# A nanobody against a bacterial UPF0033 domain-containing protein

The surface covered by the binder, a nanobody, consisted of two helical stretches and a neighboring loop of a bacterial UPF0033 domain-containing protein. It mixed nonpolar side chains with polar and charged ones, including several lysines.

Target sequence: MVNLIVDAKGLACPLPIVKAKKGIDSLEAGQIMEVLTTDKGSMKDFQAWVHQTKHELIEAKEDQGVFTFTVKKRS

Starting nanobody: EVQLVESGGGLVQPGGSLRLSCAASGGDLSNDFVGWFRQAPGKEREFVAAILDKAGFIAYADSVKGRFTISADNSKNTAYLQMNSLKPEDTAVYYCAKFGEFREADWGQGTLVTVSS

Predicted starting complex, target first:
């Protein structure tokens, strides 16, 4: 169940991650955020960001230039 | 109001190194994303590197990975970009930017890096 959707389509690095951080900071542990991006570096950036912050990347997919990241806040 | 001042640019031979500095005043860099961008003549401004020091997050553009290192020194409220193994294609004006909760980033005035033999 997605608790927050963050639309970062059309934004260049690092703005998708900036917007995602603002979004996840508004969540409580265990809640889920979905982030939509179109920046071609997003797959690497979000994998790194989620790893560094110790959140959980439930799903990362790309479809026709749109990346979708499903992130669960760990704490 | 945060003010950013870049320094450290100059003329360097291919294979050389430079360290750019982005000194901040009027605000704290450690709580926000700080990034380096560059713009070569006739090209769009492009992302180089970003750091969110509080989260330990660092990202680089593919074109600079392994050659450039972004860091921050919170005691001096300064971010750095160490540029090694410089190439002619790295020639650009380099800008520092701070991304807070505001819609617009705070930008410095830029520092010129020229890589030429």
């Amino acid at each position: 169940m997605v608790n927050l959707i963050v639309d970062a389509k059309g934004l260049a690095c690092p703005l998708p991650i900036v917007k995602a951080k603002k979004g996840i900071d508004s969540l409580e542990a265990g809640q889920i955020m979905e982030v939509l991006t179109t920046d071609k570096g997003s797959m690497k950036d979000f994998q790194a960001w989620v790893h560094q912050t110790k959140h959980e990347l439930i799903e990362a997919k790309e479809d026709q230039g749109v990346f979708t990241f499903t992130v669960k806040k760990r704490s | 109001e945060v003010q950013l001042v870049e320094s450290g640019g100059g003329l360097v031979q291919p294979g050389g190194s430079l360290r750019l500095s982005c000194a901040a005043s009027g605000g704290d860099l450690s709580n926000d994303f700080v990034g380096w961008f560059r713009q070569a003549p006739g090209k769009e401004r492009e992302f180089v590197a970003a750091i969110l020091d509080k989260a330990g997050f660092i990202a680089y553009a593919d074109s600079v990975k392994g050659r450039f290192t972004i860091s921050a020194d919170n005691s001096k409220n300064t971010a750095y970009l160490q540029m090694n193994s410089l190439k002619p294609e790295d020639t650009a004006v380099y800008y520092c930017a701070k991304f807070g909760e505001f819609r617009e980033a705070d930008w410095g005035q830029g520092t010129l890096v020229t890589v030429s033999s």

All structures here were computer models, and all effects on binding were predicted from them, not measured. Residues are numbered sequentially along each chain, not by an antibody scheme. A script chose the mutations, and each trial was compared with the baseline, the best design up to that point. The starting nanobody could not be placed reliably on the target.

Trial 1. Together, F33→I and E101→D were predicted to strengthen binding. A definite binding mode emerged, with I33 in CDR1 lying against target P14, I17 and V18, and D101 in CDR3 forming a salt bridge with target K22. A branched hydrocarbon suited the nonpolar patch and a carboxylate suited the lysine, although this trial could not divide the credit. Both mutations entered the baseline.

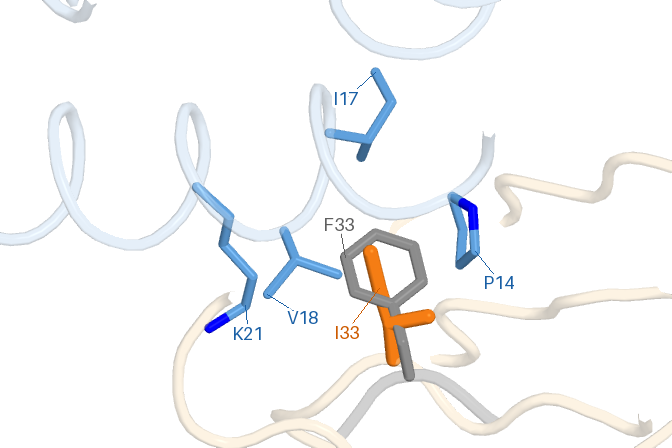
F33→I beside target P14, I17, V18 and K21, with the old side chain gray, the new one orange and the target's residues blue. Here and below, any dashes link polar atoms that lie close in one sampled model; the text counts only contacts that most of the models share.

Trial 2. Judged against the baseline, the variant carrying N31→A and D32→I had a far looser predicted hold. In CDR1, N31 had made a backbone hydrogen bond to target K21, and D32 had grazed the same lysine. The variant had no dependable placement. Two nonpolar side chains may have been poor neighbors for a charged residue, but neither mutation was tested alone, and both were dropped.

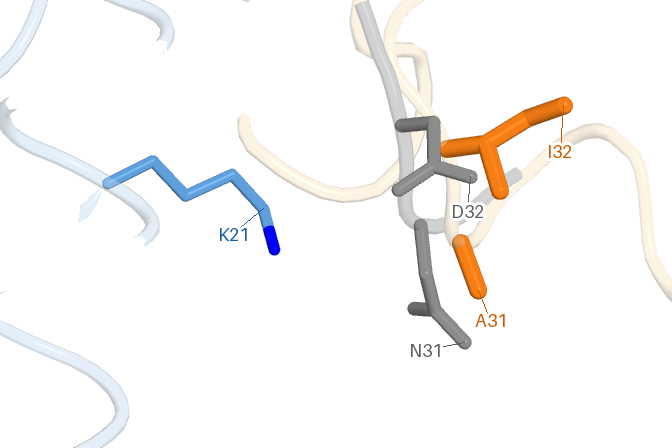
N31→A and D32→I near target K21.

Trial 3. Introduced together, I33→Y and F102→Y impaired predicted binding. I33 had rested on target P14, I17 and V18, and F102 in CDR3 on target L11 and K19, but the new model was too uncertain to assign contacts. Tyrosine brought bulk to the first site and a hydroxyl to both, and either feature might have disturbed nonpolar packing. The baseline was kept.

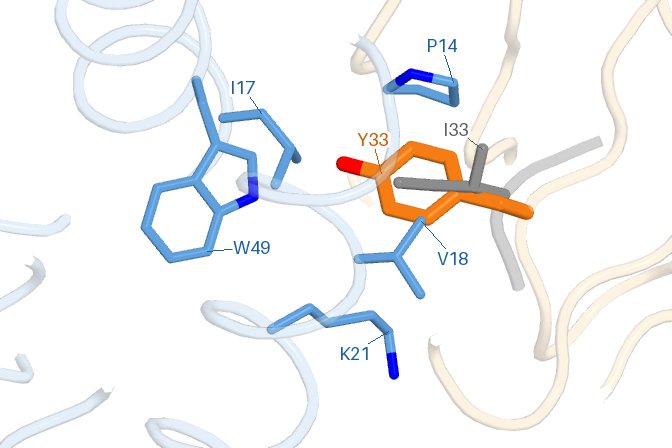
I33→Y beside target P14, I17, V18, K21 and W49.

Trial 4. D101→E likely disfavored complex formation. The salt bridge from D101 to target K22 gave way to an unresolved binding mode. This reversal preserved the charge and added only a methylene group, suggesting that the shorter aspartate positioned its carboxylate better and had contributed to the gain in trial 1. Aspartate stayed.

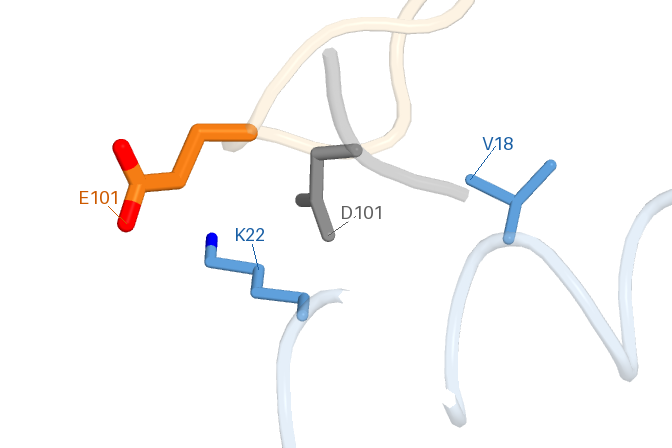
D101→E near target V18 and K22, with the variant laid onto the earlier design's pose.

Trial 5. I58→T left predicted binding essentially unchanged. Neither isoleucine nor the smaller, more polar threonine made a persistent target contact from this CDR2 position, which fitted the indifferent result. The mutation was not adopted at this stage.

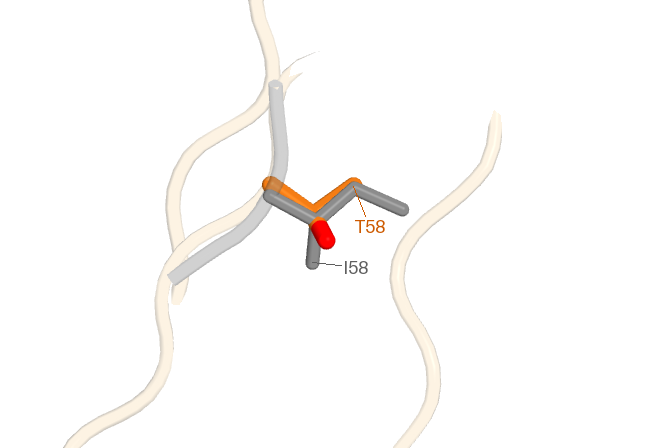
I58→T, with no target residue close enough to be drawn.

Trial 6. With I58→T and G100→N together, the modelled hold on the target was firmer. Position 58 again stayed clear of the target, while N100 in CDR3 brushed target K22, which glycine had not steadily reached. Since I58→T alone had been neutral, the asparagine was the likelier cause. So light a contact explained little, and replacing a flexible glycine may also have steadied the loop. Both mutations were carried forward.

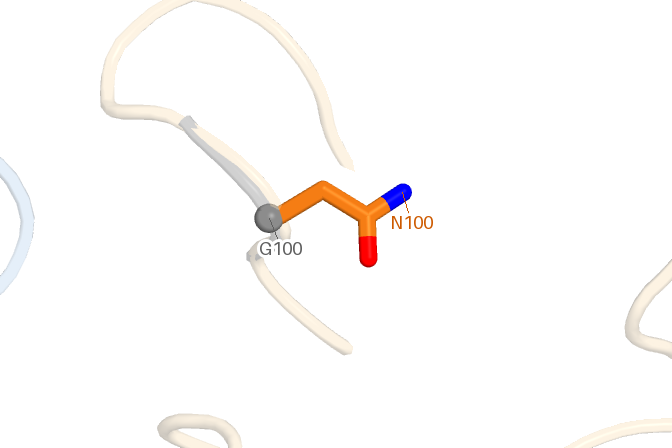
G100→N, with no target residue near enough to show.

Trial 7. When introduced into this binder, F57→L and F99→Y severely impaired predicted binding. F57 in CDR2 had spanned both helical stretches, touching target I17, D45, A48 and W49, while F99 in CDR3 had covered target P14, L15 and V18. With one ring removed and the other hydroxylated, no credible arrangement of the complex remained. The two effects could not be separated here, and the variant was discarded.

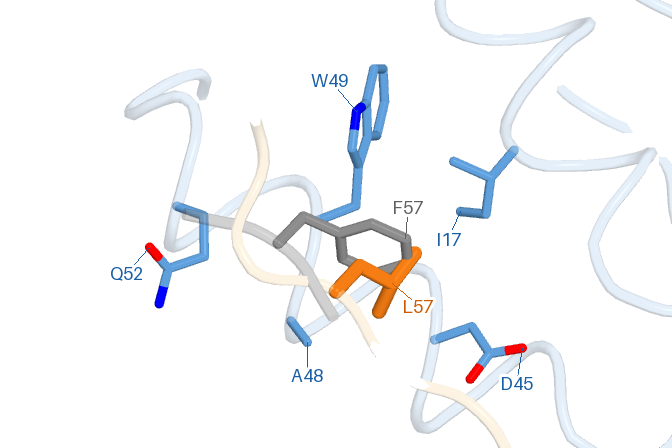
F57→L beside target I17, D45, A48, W49 and Q52.

Trial 8. The pair D101→E and F102→D likely disfavored complex formation. E101 still lay against target K22 and made a backbone hydrogen bond to it, but the salt bridge passed to D102. Position 102 gave up its packing on target L11 and K19, and binder R103 came close to the like charge of K19. The relocated ion pair apparently did not make up for these changes, and the baseline stood.

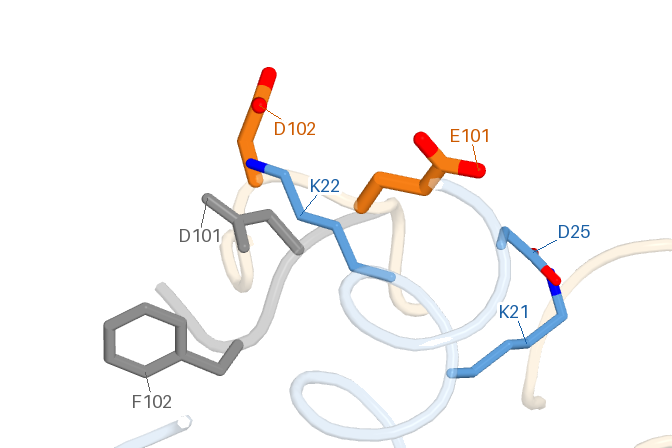
F102→D and D101→E near target K21, K22 and D25, with the old binder laid onto the new pose.

Trial 9. A55→Y with F99→W left predicted binding about the same. In CDR2, Y55 made fuller contact with target Q52 and T53, which alanine had only skimmed. W99 covered target P14, L15 and V18 as phenylalanine had. Elsewhere, binder F102 gained contact with target V18, while binder I33 lost target I17. The larger rings were accommodated, but gains and losses may have cancelled, and neither mutation was retained.

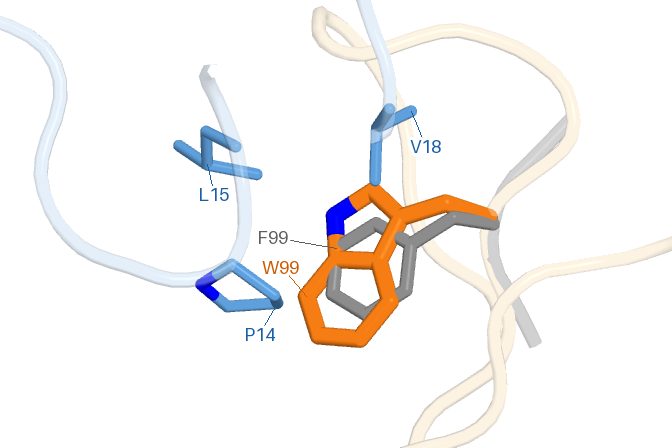
F99→W beside target P14, L15 and V18.

Trial 10. Judged against the baseline, the N31→D variant's predicted hold was neither firmer nor looser. D31 kept the backbone hydrogen bond to target K21, but its new negative charge formed no salt bridge. Asparagine was kept.

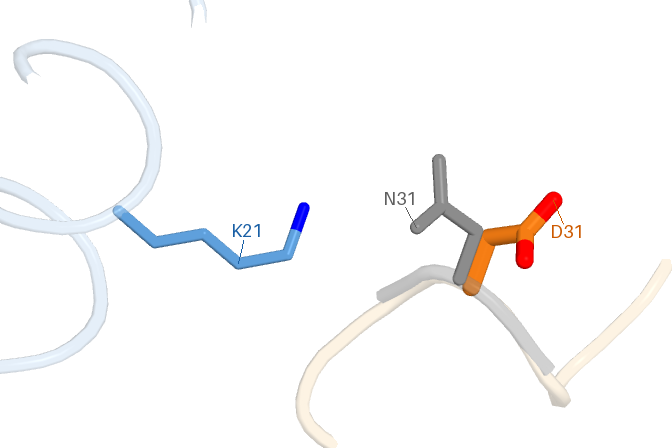
N31→D beside target K21.

Trial 11. Introduced alone, F57→L greatly impaired predicted binding. The contacts of F57 with target I17, D45, A48 and W49 were replaced by an uncertain placement of the whole binder. This mutation was therefore enough to account for trial 7, leaving F99→Y unjudged. Leucine is also hydrophobic, so the site probably needed the reach and flat face of the ring. F57 remained.

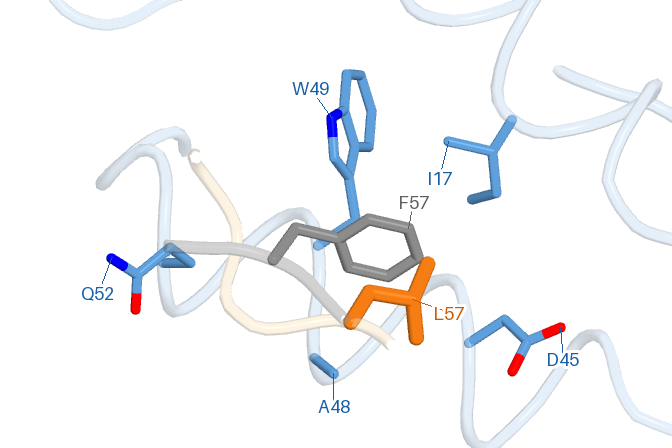
F57→L among target I17, D45, A48, W49 and Q52.

Trial 12. A55→V likely favored complex formation. Valine turned the glancing contact of alanine with target Q52 and T53 into real packing. Tyrosine had reached the same residues in trial 9 without net gain, though alongside another mutation, so a compact branched side chain seemed sufficient here. V55 joined the baseline.

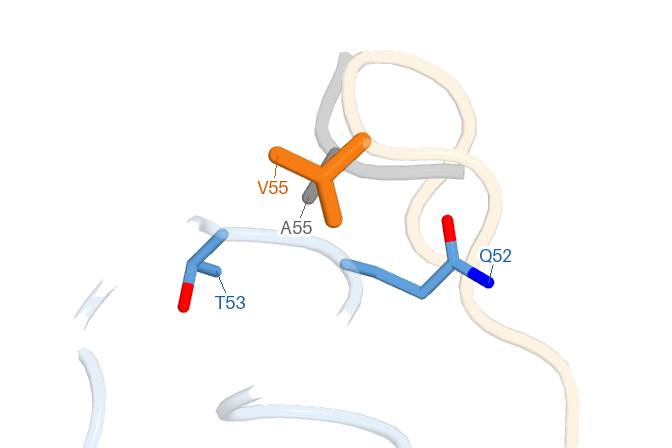
A55→V beside target Q52 and T53.

Trial 13. N31→D, on the updated baseline, left predicted binding much as it was. Position 31 again made only its backbone hydrogen bond to target K21. A salt bridge appeared elsewhere, between binder D62 and target K44, but brought no clear benefit. The mutation was set aside.

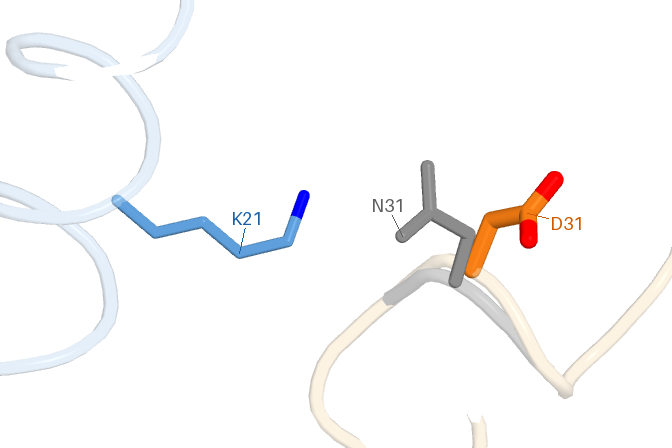
N31→D next to target K21.

Trial 14. The variant carrying D53→T and K54→S had a firmer computed hold than the baseline. Neither CDR2 position touched the target consistently, before or after, but nearby binder F57 added target Q52 to its contacts. Exchanging two charged residues for small polar ones may have let the loop settle differently. The effect appeared indirect and could not be assigned to either mutation; both were kept.

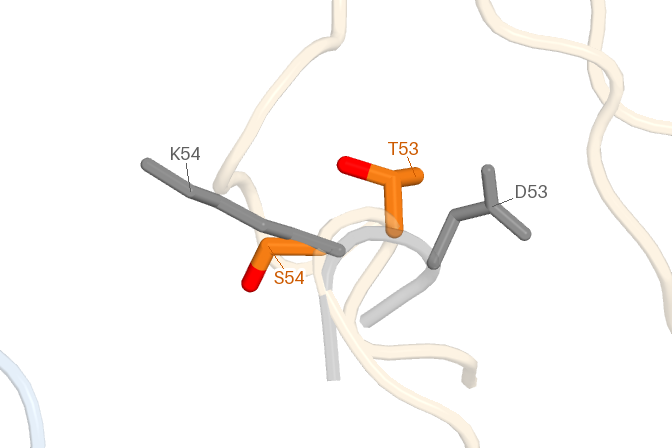
D53→T and K54→S in the binder, with no target residue close enough to be drawn.

Trial 15. When introduced together, F57→S and F99→D sharply impaired predicted binding. The rings had covered target I17, D45, A48, W49 and Q52, and target P14, L15 and V18, respectively. Without them the binder found no well-defined position. Serine was presumably too small for the first site, and aspartate offered a charge to a nonpolar patch. The baseline was unchanged.

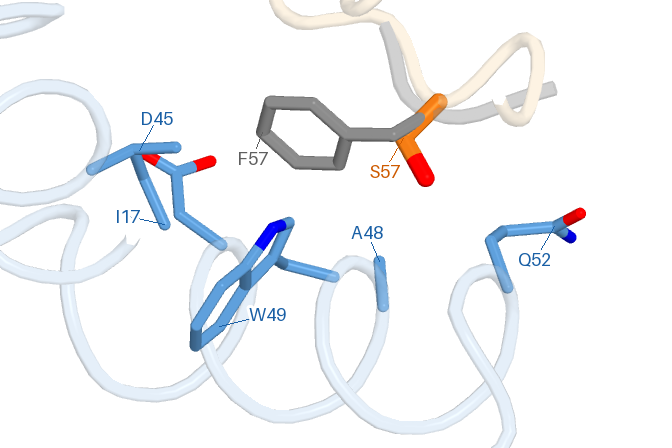
F57→S near target I17, D45, A48, W49 and Q52, with the variant laid onto the earlier design's pose.

Trial 16. N31→R with F102→V was expected to disfavor complex formation strongly. R31 preserved the backbone hydrogen bond to target K21 but brought a positive charge toward a lysine-rich region. V102 touched target L15 and K19, no longer reaching L11. Binder F57 also lost target Q52, and binder F99 lost target P14, suggesting a wider loosening. Either mutation could have been responsible, and neither was kept.

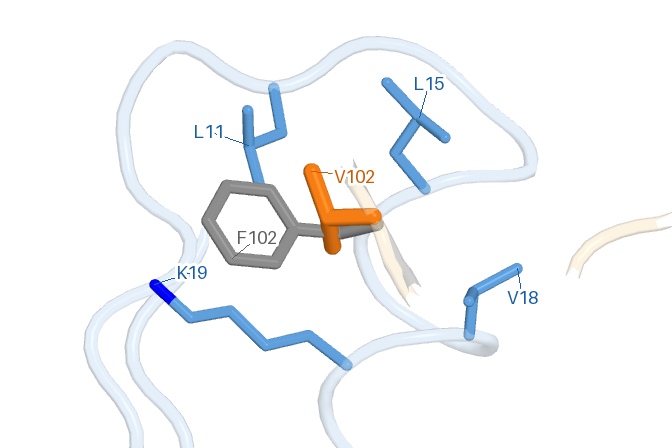
F102→V beside target L11, L15, V18 and K19.

Trial 17. N31→D, now on the baseline from trial 14, strengthened predicted binding. D31 added a salt bridge to its backbone hydrogen bond with target K21, which apparently outweighed its closeness to the like charge of target D25. The same mutation had twice been neutral when that bridge did not form, so its value seemed to depend on the rest of the binder. It was carried forward.

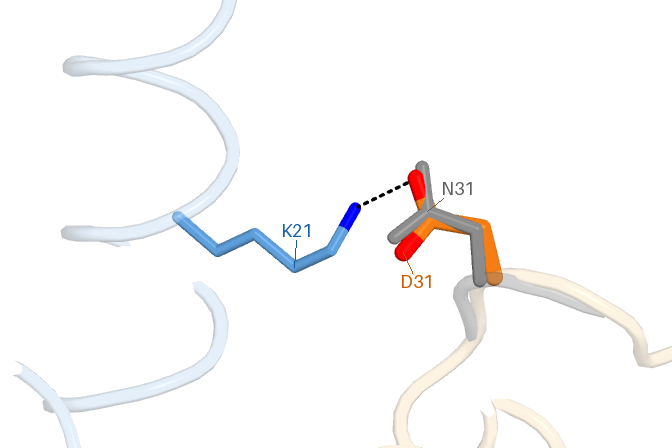
N31→D alongside target K21.

The last variant was the best overall, with a confidently modelled interface and far better predicted binding than the start. It carried N31→D, F33→I, D53→T, K54→S, A55→V, I58→T, G100→N and E101→D.

Final nanobody: EVQLVESGGGLVQPGGSLRLSCAASGGDLSDDIVGWFRQAPGKEREFVAAILTSVGFTAYADSVKGRFTISADNSKNTAYLQMNSLKPEDTAVYYCAKFNDFREADWGQGTLVTVSS

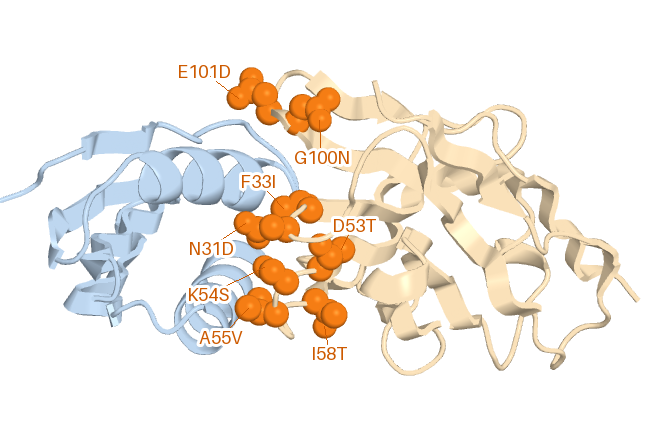
The whole final complex, with the target pale blue, the binder pale orange and the side chains that differ from the start as orange spheres.

The predictions favored a nonpolar center with acidic residues at its edge. Binder F57 supplied a ring across target I17, D45, A48, W49 and Q52. An aromatic residue at binder position 99 covered target P14, L15 and V18, and binder F102 lay on target L11 and K19. Branched side chains suited binder positions 33 and 55, against target V18 and Q52. Binder F37, F47 and A50, never varied, surrounded target P14.

At the edge, the models preferred aspartates at binder positions 31 and 101, paired with target K21 and K22. Small polar residues at binder positions 53, 54 and 100 accompanied gains with little direct contact. The clearest changes to avoid were shrinking F57 and lengthening D101. Replacing F102, putting tyrosine at 33 or aspartate at 99, and making position 31 nonpolar or positive were also disfavored, though only ever in combination with other mutations.